Reshaping a minibinder against a Streptomyces single-stranded DNA-binding protein

The target, a single-stranded DNA-binding protein from Streptomyces, possibly one domain of it: MNDTLVTIVGNVATGVEYRETPAGGMARFRFAVTARRWDRERSAWADGHTSFYTVNAWRQLGANLAASVAVGEPLVVHGRLRVREEPADGRDGPRRTFVDIEAVAAGHDLTRGTAAFRRGGGKRQSEHLVTERRSEGSSPAPEPVPT

The starting binder, a 72-residue miniprotein: MSKKEELIRLFEELIEAFKEKDLKAFKEIAKKLGIDSDVRKIMIALFKKGDDEEVYKDLIDIIKDIEKRKLQ

Predicted starting complex, target first:
Amino acid sequence: MNDTLVTIVGNVATGVEYRETPAGGMARFRFAVTARRWDRERSAWADGHTSFYTVNAWRQLGANLAASVAVGEPLVVHGRLRVREEPADGRDGPRRTFVDIEAVAAGHDLTRGTAAFRRGGGKRQSEHLVTERRSEGSSPAPEPVPT
Amino acid sequence: MSKKEELIRLFEELIEAFKEKDLKAFKEIAKKLGIDSDVRKIMIALFKKGDDEEVYKDLIDIIKDIEKRKLQ
Repeated sequence: MNDTLVTIVGNVATGVEYRETPAGGMARFRFAVTARRWDRERSAWADGHTSFYTVNAWRQLGANLAASVAVGEPLVVHGRLRVREEPADGRDGPRRTFVDIEAVAAGHDLTRGTAAFRRGGGKRQSEHLVTERRSEGSSPAPEPVPT
Repeated sequence: MSKKEELIRLFEELIEAFKEKDLKAFKEIAKKLGIDSDVRKIMIALFKKGDDEEVYKDLIDIIKDIEKRKLQ
């Protein structure tokens, strides 16, 4: 089956839930997308419908989102669309539609502000500078709680 | 009354304004709490979607997240 790839632009609606699992980290949050609508009476753009999505992100992307974004922040999210209908308890109750985005890439929407980028290792992590420790030559442990 | 107790009361009033469908009070309390304007727009959008269970859950989640950060 072909994936449905979408790009959505909006704001983080809920705090990022982040969970470490044996398969890797997973982040989950709600995301609000507000359509722009031309208002003929005012000759101006106005906010239209707001749609809400659940964004899921795995492993490094999930960890980076959890560390980088908070409620209200403007994002561009690119990912795979998943639409699920869940029958209510196997009865004739109302069906629930769930709309998930499995994120492939995400970033701050710079039309709305600035962001600070931190590279996740331009060199291999094993190339960290090794600080040579000379015991007592550099940093004795002072009393951290004497008063 | 401590600042924390005052904030808790205002957040309770915010939720009550939603339950009573009082949009004017909801907007006023959100401003008084110093909630960012982009976040207030999201909250108002959810308010206007009405009594949908997922809308209620999303709105409560936002409010609780903000409350947690302000009470730290």

The site combined strand residues of the target, including N11, R30, T50 and F52, with loop residues such as A13, T14, G15 and V71. The binder faced it with its third and fourth helices. Each mutant carried one replacement and was compared with the reference, meaning the best design up to that point. All structures and binding effects here were computed, not measured, and could be mistaken.

The first mutant was K to N at position 49, in helix 3. The predicted verdict was that binding worsened. The lysine had rested against the target's F52 and hydrogen-bonded to the backbone of T50. Asparagine, probably too short to reach, kept no lasting contact, and the starting design remained the reference.

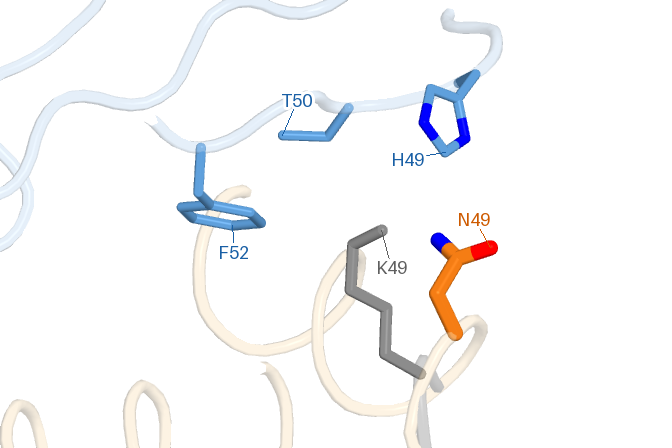
K to N at position 49 beside the target's H49, T50 and F52, with the old side chain gray, the new one orange and target residues blue. Only one of the repeated predictions is pictured each time, with dashes for its possible hydrogen bonds; the text goes by what most predictions agree on, which may be fewer bonds.

For D to S at position 61, in helix 4, the computed result was a gain over the reference. Aspartate had only grazed the target's T14, and serine grazed T14 and G15. Elsewhere, the binder's A45, E54 and D58 picked up contacts with the target's F52, F98 and T14, respectively. A small, neutral side chain may have let the helix settle closer. This mutant became the reference.

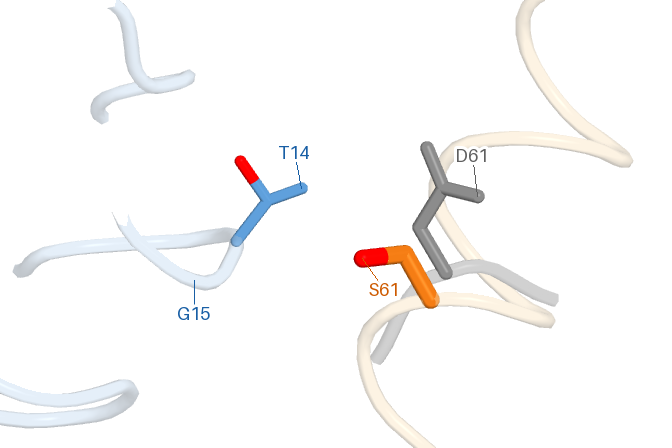
D to S at position 61, with the target's T14 and G15.

The mutant with I to Y at position 62, also in helix 4, was judged a far worse binder in the prediction. Isoleucine had sat against the target's A13, T14 and V71. With tyrosine, the binder could not be placed reliably, so there were no new contacts to read. A large, rigid ring plausibly did not fit, and isoleucine stayed.

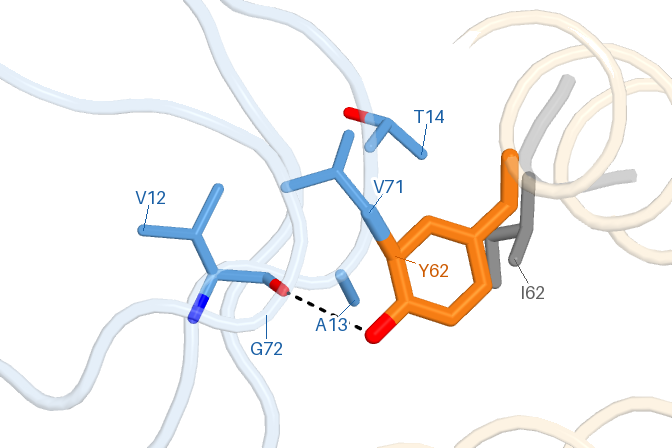
I to Y at position 62, with the target's V12, A13, T14, V71 and G72.

With K to Q at position 49, predicted affinity held about steady. In this reference the lysine simply lay against the target's F52. Glutamine did the same and also hydrogen-bonded to the backbone of T50. Set beside the shorter asparagine, this suggested that reach mattered more here than positive charge. With no clear gain, lysine was retained.

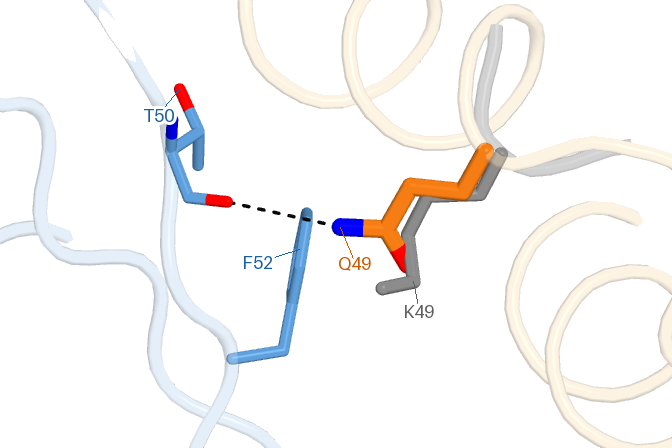
K to Q at position 49, with the target's T50 and F52.

After I to M at position 62, modelled binding moved upward. Methionine kept the contacts with the target's A13 and V71 but gave up T14. Around it, the binder's S61 formed a hydrogen bond to the backbone of the target's G15, and D65 came to rest on that glycine. In helix 3, I42 traded the target's A13 for N11, and V39 left V71. The flexible side chain may have eased helix 4 onto the loop. This became the new reference.

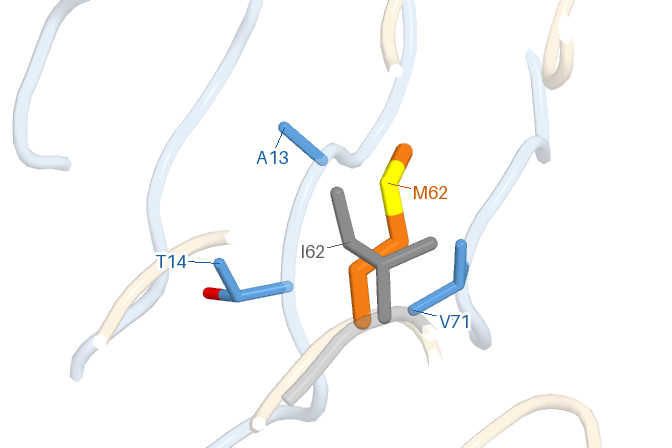
I to M at position 62, with the target's A13, T14 and V71.

When the binder took on D to Y at position 58, in helix 4, its expected engagement with the target was severely impaired. Tyrosine touched the target's T14 and R30, as aspartate had, but could not form the salt bridge to R30. The binder's S61 and D65 also lost their hold on the target's T14–G15 stretch. Lost charge and added bulk could both have contributed, and aspartate stayed.

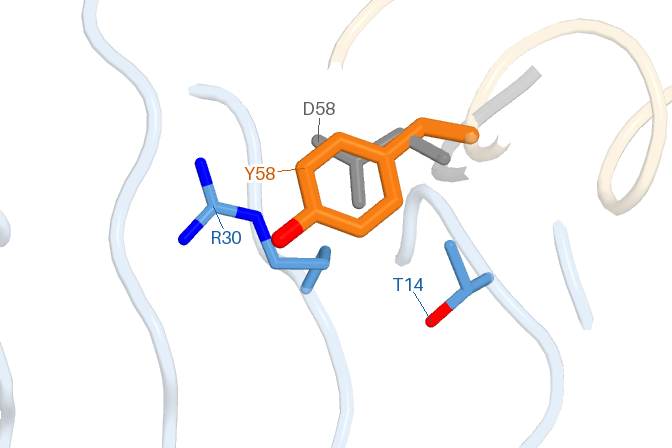
D to Y at position 58, with the target's T14 and R30.

For M to T at position 62, the predicted verdict was improved binding. Methionine had offered only nonpolar contact with the target's A13 and V71. Threonine still touched V71 and added a hydrogen bond to the backbone of A13. The binder's I42 regained the target's A13 while leaving F52, and its K49 came near the similarly charged R30. Threonine's hydroxyl and methyl groups seemed well matched to a spot with exposed backbone beside a valine. The reference now carried S61 and T62.

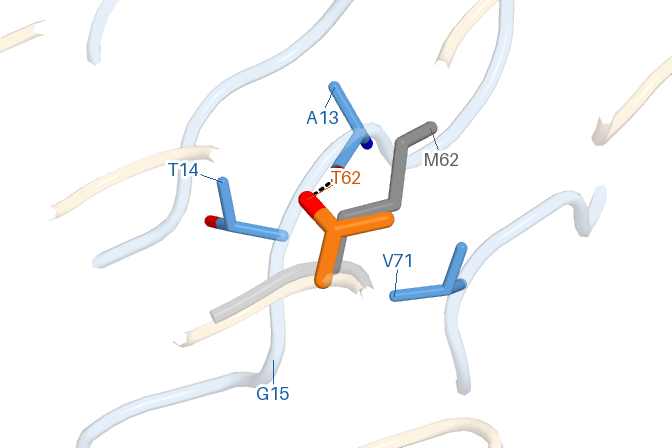
M to T at position 62, with the target's A13, T14, G15 and V71.

With E to Q at position 54, in helix 4, the computed result was rough parity with the reference. Glutamate had brushed the target's R96 and F98, and glutamine lay more fully against both. The binder's K49 also moved away from the target's R30. The negative charge at position 54 apparently contributed little, but the replacement was not carried forward.

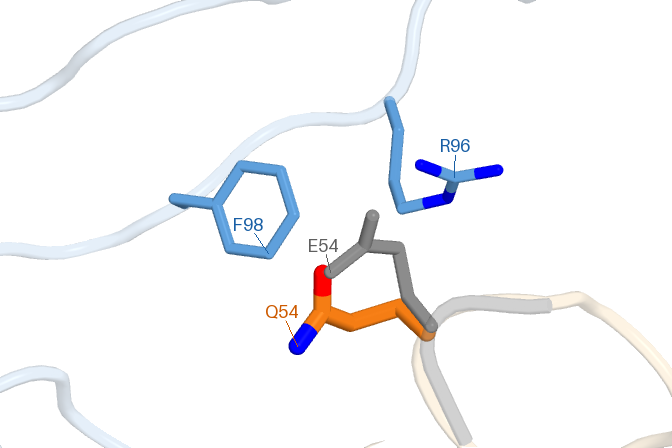
E to Q at position 54, with the target's R96 and F98.

The mutant with D to N at position 58 was predicted to bind far worse. Aspartate had touched the target's T14 and formed the salt bridge with R30, whereas the asparagine mutant yielded no dependable bound structure. Because the two side chains are nearly the same size, this pointed to the negative charge as important. The reference stood.

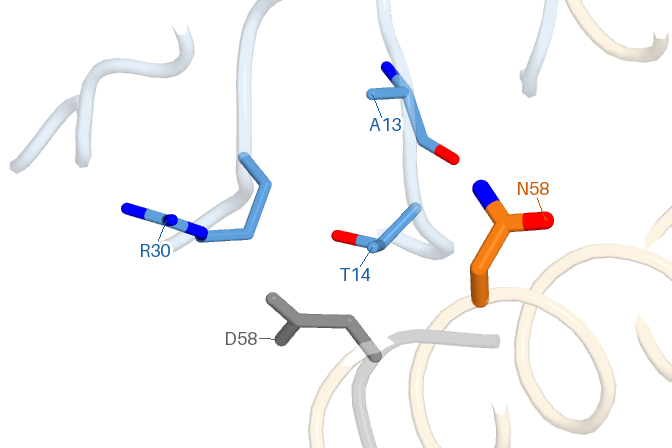
D to N at position 58, laid onto the earlier design's pose, with the target's A13, T14 and R30.

With D to E at position 58, predicted affinity fell sharply. Glutamate preserved both the contact with the target's T14 and the salt bridge to R30. Yet the binder's S61 and D65 lost their contacts with the T14–G15 stretch, although V39 regained the target's V71. Charge alone was evidently insufficient, and the extra carbon may have pushed the helix off the loop. Aspartate was kept.

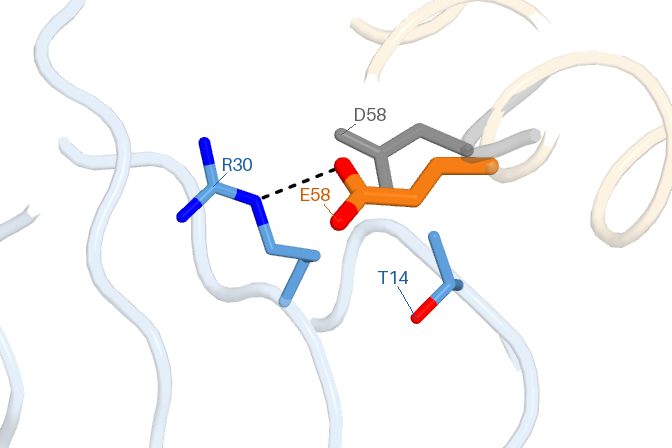
D to E at position 58, with the target's T14 and R30.

After S to D at position 61, which restored the starting residue, modelled binding moved steeply downward. Serine had by now been resting on the target's T14 and hydrogen-bonding to the backbone of G15. Aspartate held no consistent contact, and the binder's D65 lost its hydrogen bond to the target's V71 while I66 slipped off that valine. A carboxylate normally cannot donate a hydrogen bond and is costly to bury, which may explain the loss. Serine stayed.

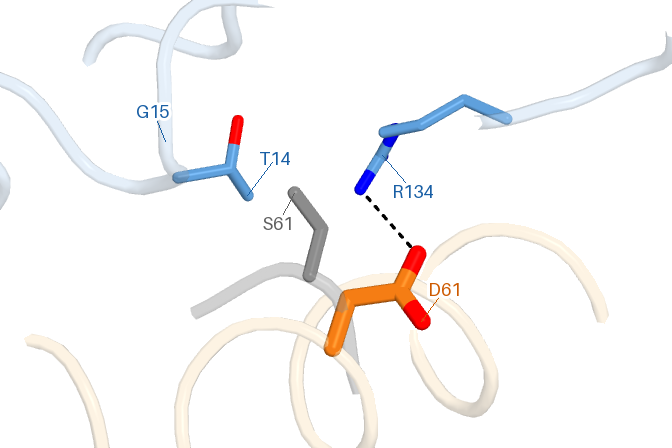
S to D at position 61, with the target's T14, G15 and R134.

When the binder took on K to E at position 41, in helix 3, its expected engagement was greatly weakened. Lysine had formed a salt bridge with the target's D47. Glutamate, presumably repelled by that aspartate, found no stable partner. The effect extended to helix 4, where S61 let go of the target's T14 and G15. The replacement was dropped.

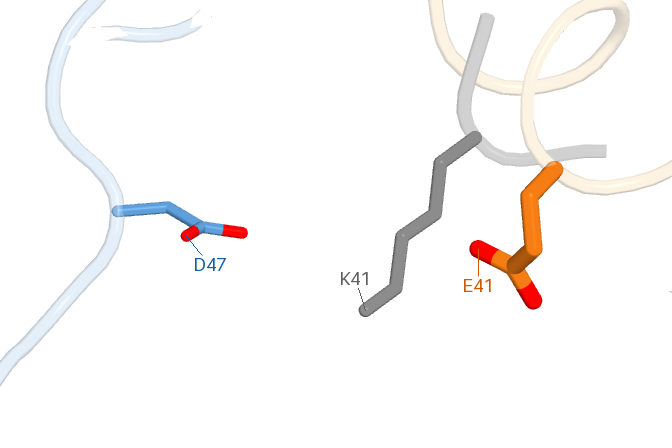
K to E at position 41, with the target's D47.

For D to L at position 65, in helix 4, the predicted verdict was much worse binding. Aspartate had lain against the target's G15 and V71 and hydrogen-bonded to the V71 backbone. Leucine only skimmed those residues, and its side chain could make no such bond. The binder's I42 also lost the target's A32, and S61 lost T14, though V39 reached V71. Despite the nearby valine, this spot seemed to need a polar group, and aspartate stayed.

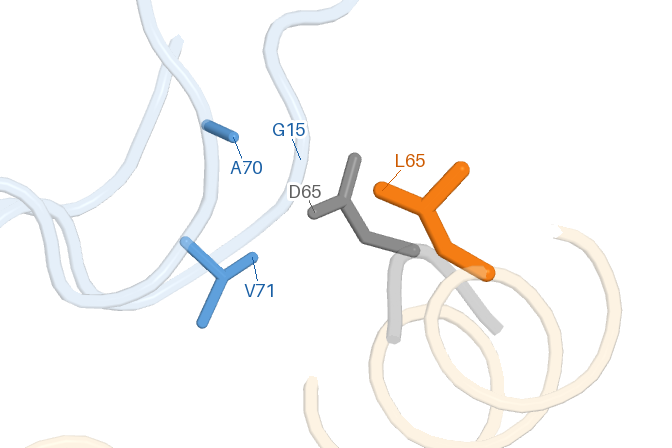
D to L at position 65, with the target's G15, A70 and V71.

With D to E at position 65, the computed result was a loss relative to the reference. Glutamate still touched the target's G15 and V71, but the backbone hydrogen bond disappeared. The binder's T62 and I66 came away from the target's V71, and R69 from A70. The longer side chain probably put the same acidic group in a less useful place. It was not adopted.

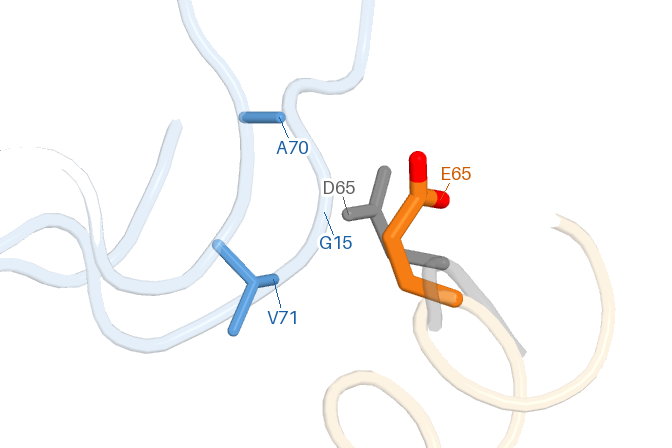
D to E at position 65, with the target's G15, A70 and V71.

The mutant with A to F at position 45, in helix 3, was judged far worse in predicted binding. Phenylalanine touched the target's T50 and F52, just as alanine had. Its neighbors gave way, however, with the binder's I42 losing the target's N11 and K49 losing F52. The ring likely acted as a wedge where a methyl group had been enough. Alanine remained.

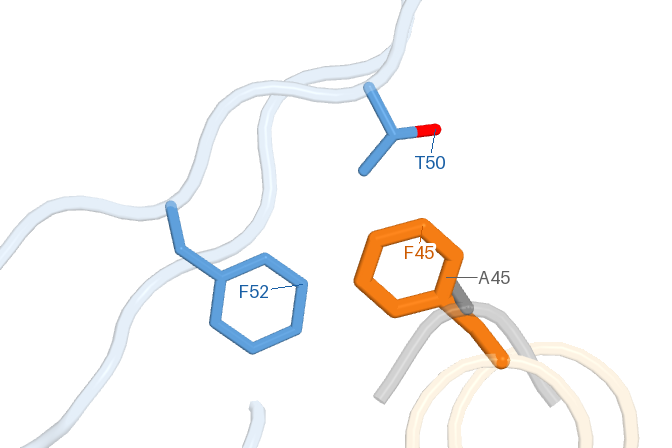
A to F at position 45, with the target's T50 and F52.

With S to R at position 61, predicted affinity fell a long way. Arginine reached the target's E17 and formed a new salt bridge, but gave up serine's contact with T14 and hydrogen bond to G15. The binder's D65 also left the target's G15, and I42 left A32. The new charge pair apparently could not make up for the close fit along the loop, so the reference was unchanged.

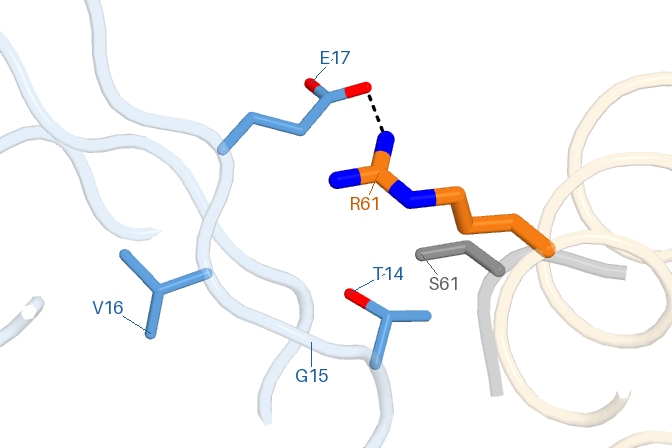
S to R at position 61, with the target's T14, G15, V16 and E17.

After D to A at position 65, modelled binding moved downward. Alanine still touched the target's V71, but lacked aspartate's contact with G15 and its hydrogen bond to the V71 backbone. The binder's T62 lost V71 too. That bond was missing with leucine, glutamate and alanine alike, making it a likely reason for keeping aspartate.

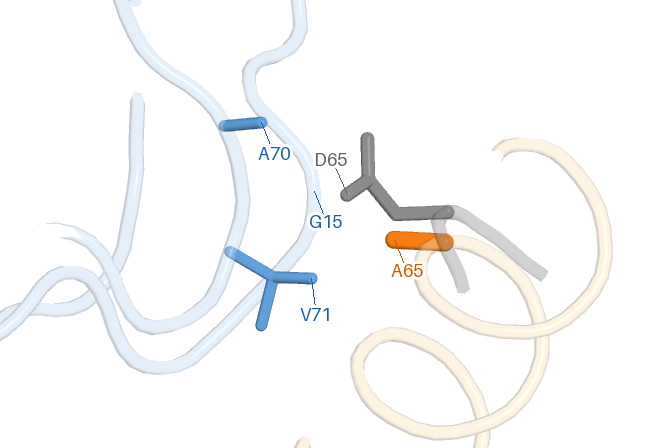
D to A at position 65, with the target's G15, A70 and V71.

When the binder took on E to W at position 54, its expected engagement was badly impaired. Glutamate had made only light contact with the target's R96 and F98, and tryptophan left the binder without a trustworthy placement, so contacts could not explain the result. Since glutamine had been tolerated, bulk was a likelier cause than lost charge. Glutamate was retained.

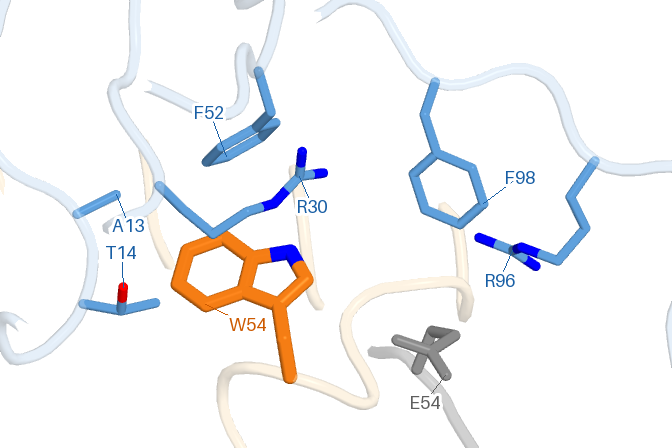
E to W at position 54, laid onto the earlier design's pose, with the target's A13, T14, R30, F52, R96 and F98.

For S to E at position 61, the predicted verdict was far worse binding. Serine's contacts with the target's T14 and G15 vanished, and glutamate made no lasting ones of its own. The binder's D65 came off the target's G15 and V71 as well. Like aspartate and arginine, glutamate seemed too large and too charged to sit this close to the loop, and serine stayed.

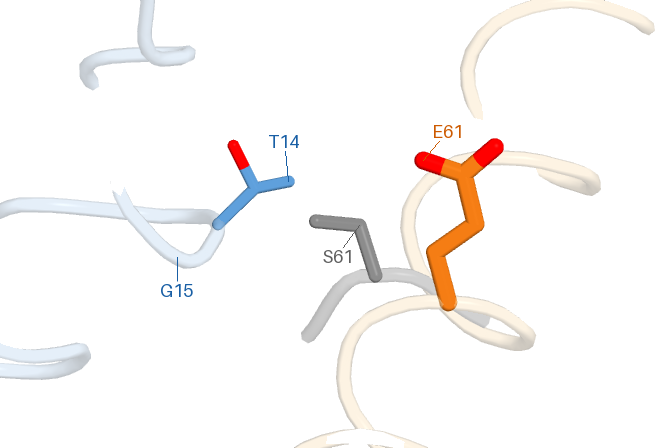
S to E at position 61, with the target's T14 and G15.

The best design overall carried D to S at position 61 and I to T at position 62, the latter reached by way of methionine. It was predicted to bind far better than the start, with a confidently modelled interface.

Its sequence: MSKKEELIRLFEELIEAFKEKDLKAFKEIAKKLGIDSDVRKIMIALFKKGDDEEVYKDLISTIKDIEKRKLQ

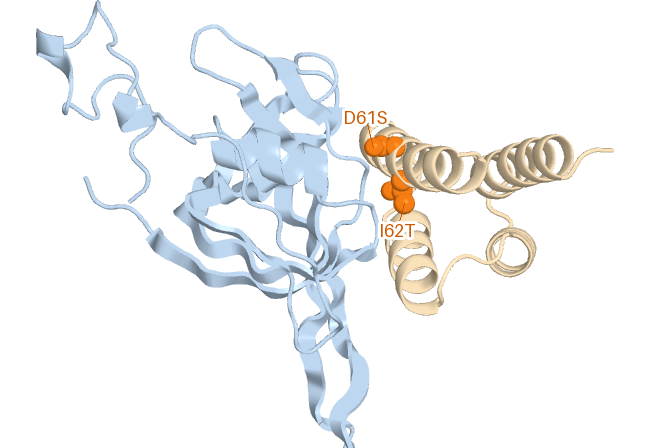
The whole final complex, with the target pale blue, the binder pale orange and the side chains that differ from the start as orange spheres.

Against this target, the predictions favored short polar side chains on helix 4 that could hydrogen-bond to exposed loop backbone. The binder's S61 paired with the target's G15, T62 with A13, and D65 with V71. Position 58 called specifically for aspartate opposite the target's R30, apparently for both its charge and its length.

On helix 3, the predictions favored a positive residue at 41 facing the target's D47, a small one at 45 against T50 and F52, and one long enough at 49 to reach F52, either lysine or glutamine. The binder's I42, L46 and I66 supplied nonpolar contact, R69 added a hydrogen bond to the target's V71 backbone, and D38 and D52 formed salt bridges with the target's R112 and R96, though none of these positions was varied.

The changes to avoid, by the same predictions, were aromatic rings at 45, 54, 58 and 62, larger charged residues at 61, a negative charge at 41, and lengthening either aspartate at 58 or 65. Keeping or adding a salt bridge was not enough when helix 4 lost its close fit to the target's loops.